Q: Which surface of the target does the binder cover?

A: It covers an exposed β-strand and the neighbouring helix of HypA, a hydrogenase maturation factor from Actinomycetota. Every structure here, and every gain, loss or tie, is a computational estimate rather than a measurement.

Q: Here are the target and the 64-residue starting binder.

Target: MVMHELGLLTAVVEAILQAADTASASKVNEVSLKVGTLSGAVPEALYGAWPIATDRTICEDAQLRLNVIPATVYCSKCRQNVTIDEFFALLCPVCATPTGQLATGREFEIEWVEWDCPDTVGAPAAGTDTGSMLATTNTSKLD

Binder: PRRYRAIALLQRFDDNGRPRYAFVLFRDGRPVRELARGLTDEARAEARRRAEALGLDAEEFLNQ

How do they meet?

A: The binder's first strand pairs with the target's, with backbone hydrogen bonds from binder R2, Y4, A6 and A8 to target C117, W115, V113 and E111, respectively. Its second and third strands reach the target's helix. Each round mutates the best design so far, called the parent sequence.

Q: Round 1 puts R20Y and R33E into the binder. What happens?

A: The model rates it much less likely to bind. In the parent, R20 hydrogen-bonds to target Q18, and R33 to the backbone of target V121. Glutamate cannot donate that bond, which may matter, but the variant has no reliable pose from which to read new contacts. The parent stays.

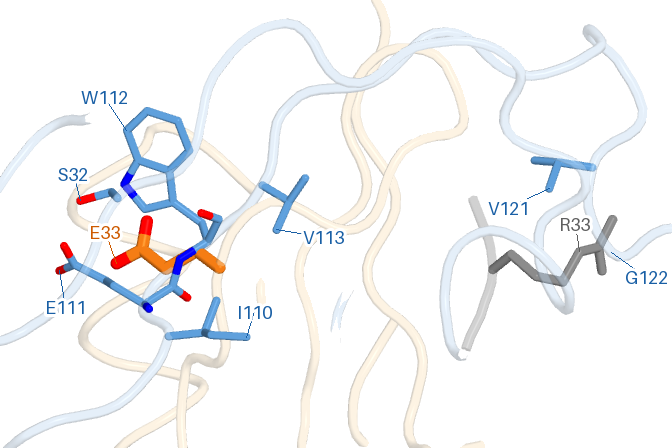
R33E overlaid on the parent's pose near target V121 and G122, with the old side chain gray, the new one orange and target residues blue. Dashes in these pictures mark polar contacts in a single prediction; a bond that most other predictions lack is treated as absent in the text.

Q: What about R5E, L10I and L35F in round 2?

A: Binding becomes far less likely, by the model. Binder R5 lies against target W112 and forms a salt bridge with E114, while L10 touches target E109 and L35 touches A23 and W115. No dependable complex emerges. Turning the salt bridge into a meeting of negative charges is a plausible cause, though the other mutations may contribute.

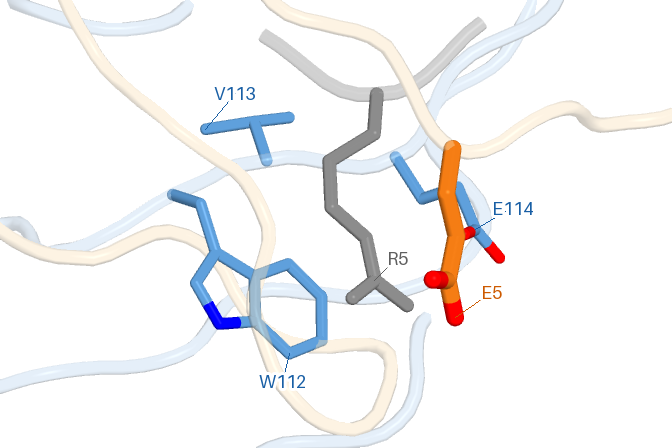
R5E overlaid on the parent's pose, with target W112, V113 and E114.

Q: Round 3 tries A8R and L25P.

A: This variant is less likely to bind, by the model, and its placement is uncertain. Binder A8 rests on target I110, and L25 on V121. Arginine may crowd the strand pairing, and proline lacks the backbone NH that the binder's own sheet would normally use.

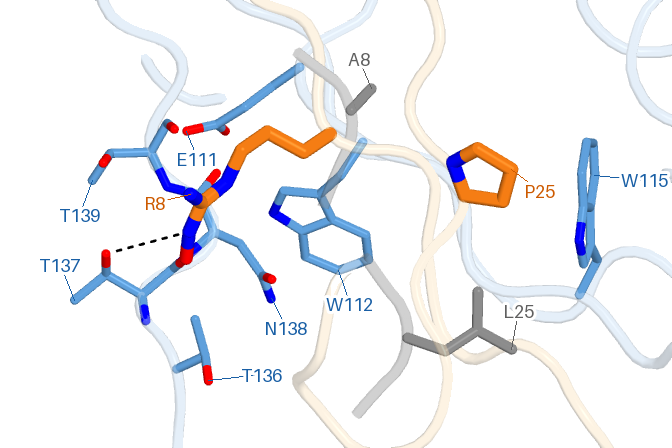
A8R and L25P, with target residues including E111, W112 and W115.

Q: How do R2K, A6P and F13Y fare in round 4?

A: They leave the binder much less likely to bind in the model, with no trustworthy pose. Binder R2 pairs with target C117 through its backbone, as lysine also could, and F13 has no steady contact. Suspicion falls on A6P, since A6 pairs with target V113 and proline cannot donate a backbone hydrogen bond.

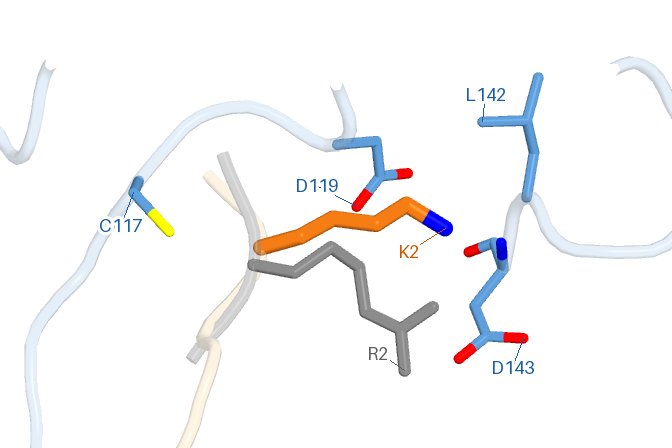
R2K, with target C117, D119, L142 and D143.

Q: And round 5, with R3H, Y4H and R20S?

A: The predicted chance of binding falls steeply. Binder R3 forms a salt bridge with target D116, Y4 lies against C117 and V121, and R20 bonds to Q18. Histidine is mostly uncharged and smaller than either residue it replaces, and serine is short, so all these side-chain contacts could suffer. The model finds no clear arrangement to check this against.

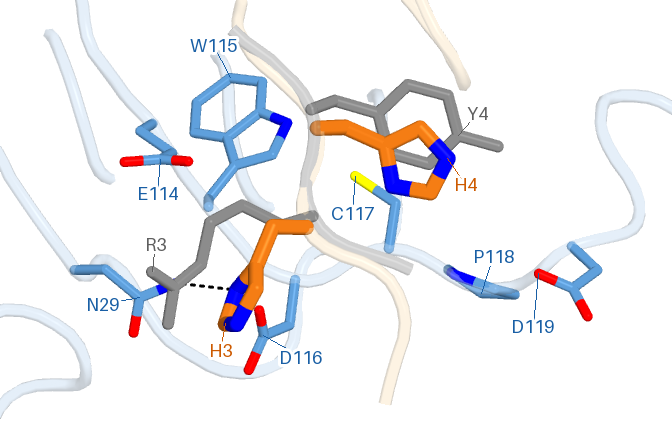
Y4H and R3H, with target N29 and the stretch from E114 to D119.

Q: Round 6 combines R3K, A8E and L25A.

A: By the model, this binder is far less likely to bind, and it has no settled position. Lysine keeps the charge that R3 offers target D116. However, A8E brings an acid toward target E109 and E111, and L25A trims the side chain touching V121. Either could be costly.

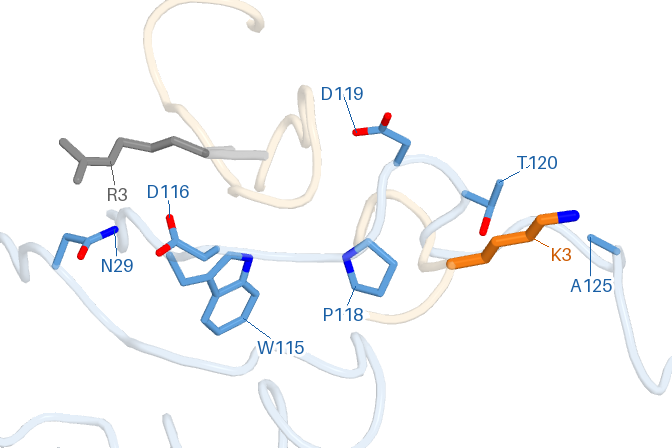
R3K overlaid on the parent's pose, near target N29, W115 and D116.

Q: What do A6G and R18E do in round 7?

A: They make binding much less likely, according to the model. Glycine removes the methyl group that binder A6 sets against target W115, and may loosen the strand. R18E puts like charges where there was a salt bridge to target E14. Without a credible pose, both explanations remain inferences.

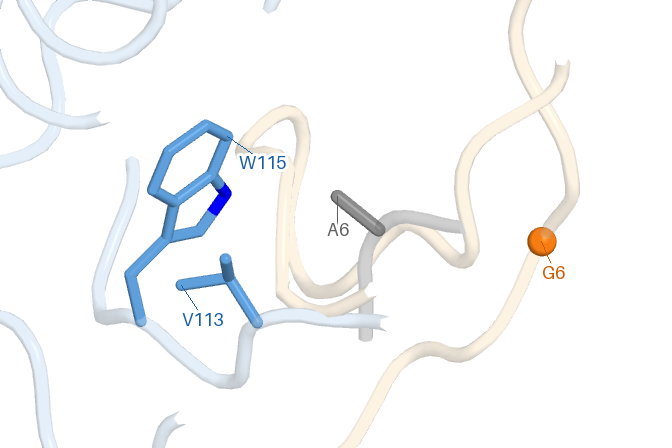
A6G overlaid on the parent's pose, with target V113 and W115.

Q: Round 8 pairs A6Q with R50I.

A: The pair is far less likely to bind, by the model, and cannot be placed with confidence. Binder R50 sits near the similarly charged target K34, so removing it might have helped. Any such benefit is hidden, perhaps because glutamine is too large for alanine's place beside target W115.

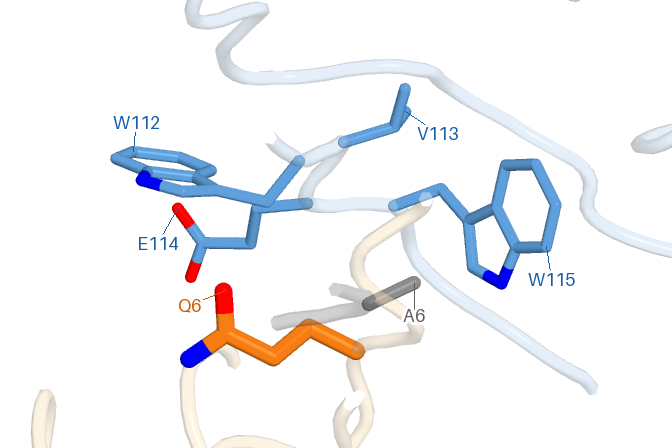
A6Q, with target W112, V113, E114 and W115.

Q: What comes of A6P, R20E and R50K in round 9?

A: The model again finds binding much less likely and gives no firm pose. Proline would disrupt the pairing with target V113. R20E alters the binder's hydrogen-bond partner for target Q18, while R50K keeps a positive charge near K34. The starting sequence is still the parent.

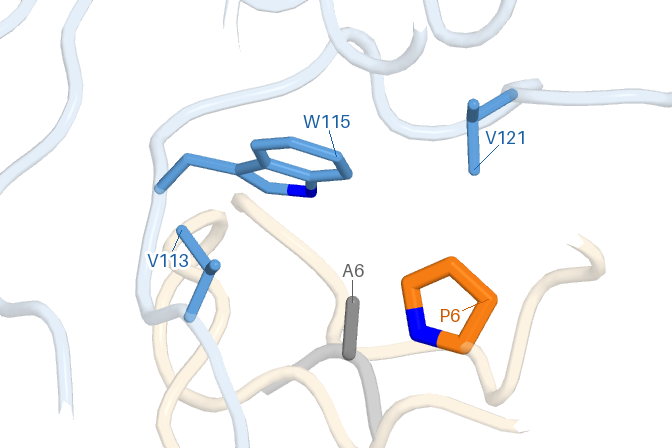
A6P overlaid on the parent's pose, with target V113, W115 and V121.

Q: Round 10 brings L35I and G38D.

A: This design is more likely to bind, by the model. Binder L35 touched target A23 and W115, whereas I35 lies against T22 and A23 on the helix. Isoleucine's branched shape suits a β-strand and may fit this spot better. Binder position 38, in a loop, has no steady target contact before or after, but the two mutations are not tested apart. Both enter the parent sequence.

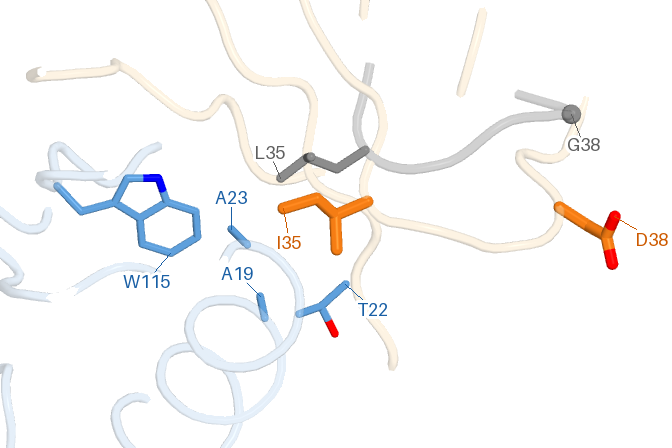
L35I and G38D, with target A19, T22, A23 and W115.

Q: From that parent, round 11 makes A6G, L10D and L25M.

A: Binding is predicted to be far less likely, and no convincing complex forms. Binder A6 and L25 both touch target W115 in this parent, so the mutations may disturb that packing from two directions. L10D also places a negative charge next to target E109.

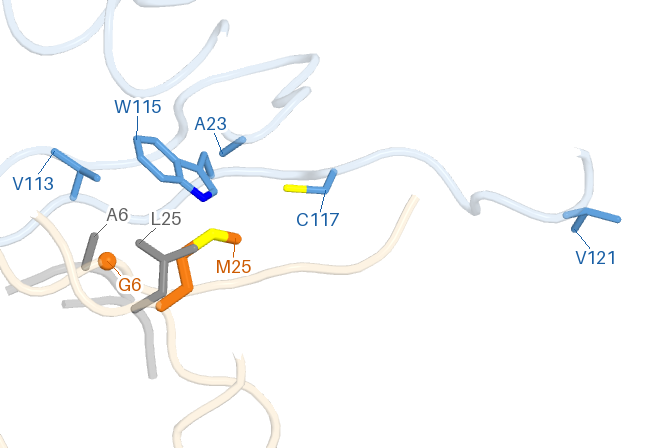
L25M and A6G, with target residues including V113, W115 and V121.

Q: How about I7L, Y21R and R50I in round 12?

A: The variant comes out much less likely to bind in the model, with its pose unresolved. Binder I7 only grazes target E111 and W112. Y21 lies against target A15, E109 and I110 and bonds to the I110 backbone, so arginine would bring charge into a partly nonpolar patch. R50I gives up a hydrogen bond that this parent makes to the backbone of target E111. The effects cannot be separated.

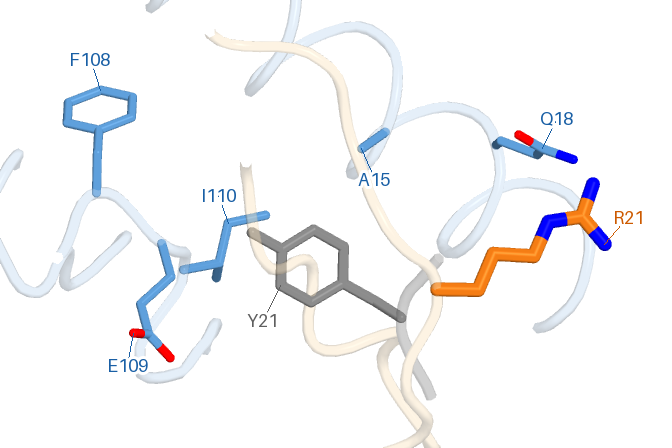
Y21R, with target A15, Q18, F108, E109 and I110.

Q: Round 13 tests A8R with E46A.

A: By the model, the chance of binding drops sharply, and no pose is reliable. Binder E46 formed a salt bridge with target K34 at the start but only brushes it in this parent. That points tentatively to A8R, which puts a long side chain where alanine fits against target I110.

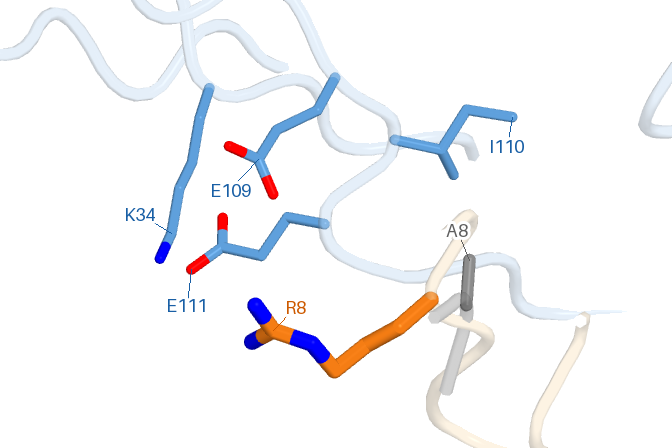
A8R, with target K34, E109, I110 and E111.

Q: What follows from Q11M, Y21S and F26M in round 14?

A: The binder is much more likely to bind, by the model. Binder Q11 had no steady contact, but M11 settles against target A15 and I110, which Y21 used to cover. S21 only skims target A15, Q18 and A19, and position 26 still has no steady contact. The pose shifts, bringing binder Y4 against target G122, F13 against A11 and P19 against A15.

Serine may make room for a flexible, nonpolar methionine and let the binder sit more closely along the helix, though no mutation is isolated. All three join the parent sequence.

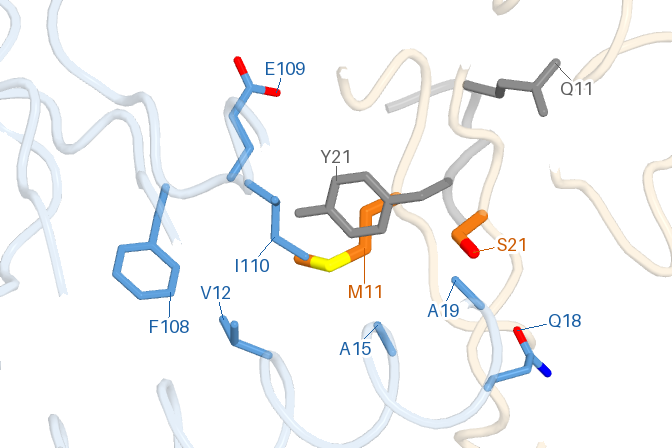
Y21S and Q11M, with target residues including A15, Q18, A19 and I110.

Q: Round 15 applies R2K, A6P and S21Y to that parent.

A: The model judges it far less likely to bind and cannot place it securely. Binder R2 contributes a backbone bond to target C117, which lysine could keep. Replacing the lightly touching S21 with tyrosine might crowd M11, but A6P would already disrupt the pairing with target V113, so this says little about position 21.

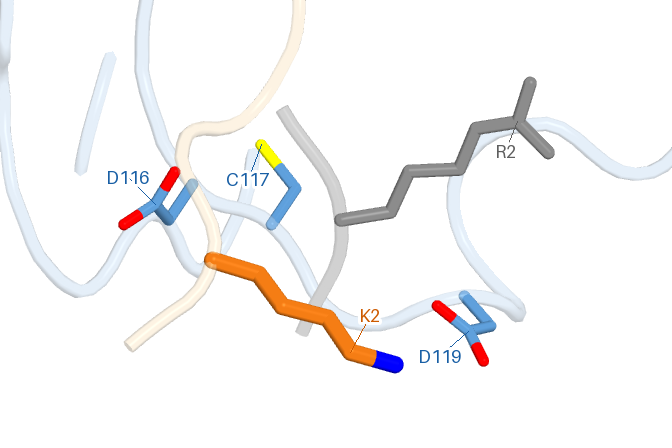
R2K overlaid on the parent's pose, with target D116, C117 and D119.

Q: And R3W with A6F in round 16?

A: Binding is much less likely, by the model, with no well-defined pose. Tryptophan cannot reproduce binder R3's salt bridge to target D116 and may also lose its hydrogen bond to N29. Phenylalanine probably overfills the space A6 occupies against target W115.

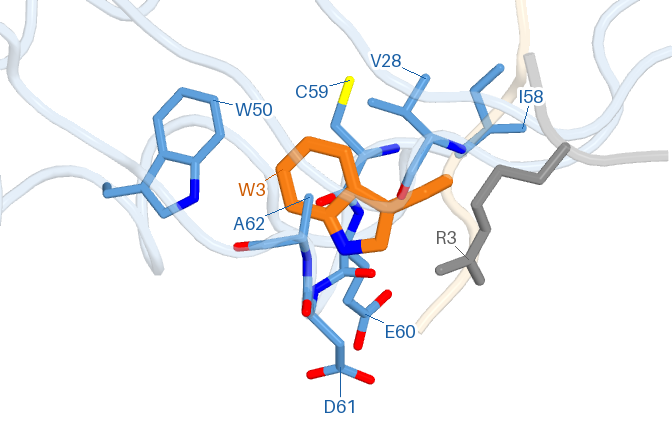
R3W overlaid on the parent's pose, with target residues including V28, W50 and E60.

Q: Which design is best overall?

A: The round 14 design, carrying Q11M, Y21S, F26M, L35I and G38D. The model gives it a confident interface and rates it much more likely to bind than the starting binder.

Its sequence is: PRRYRAIALLMRFDDNGRPRSAFVLMRDGRPVREIARDLTDEARAEARRRAEALGLDAEEFLNQ

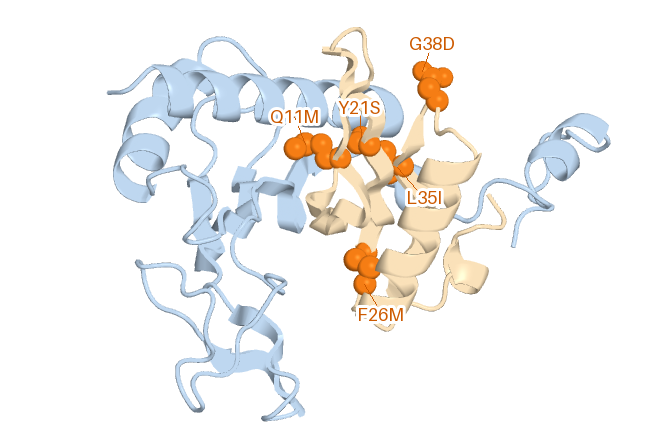
The whole final complex, with the target pale blue, the binder pale orange and the side chains that differ from the start as orange spheres.

Q: What does this target want from a binder?

A: The predictions favor an unbroken strand pairing, from binder positions 2, 4, 6 and 8 to target C117, W115, V113 and E111. They favor alanine at 6 and 8, and tyrosine at 4 against target C117 and G122. Arginines at binder 3 and 5 meet target D116 and E114, while R33 bonds to the V121 backbone and R37 forms a salt bridge with D21.

Beside the strand, they favor nonpolar cover. Binder M11 lies on target A15 and I110, with a small serine at binder 21. F13 and P19 meet the helix at A11 and A15, F23 bridges A19, I110 and V113, L25 covers W115 and V121, and I35 rests on A19, T22 and A23.

They argue against proline in the strands, glycine or bulk at binder 6, long charged side chains at 8, and acids facing the target's acidic residues. Since every round changes several positions at once, each of these preferences is an inference.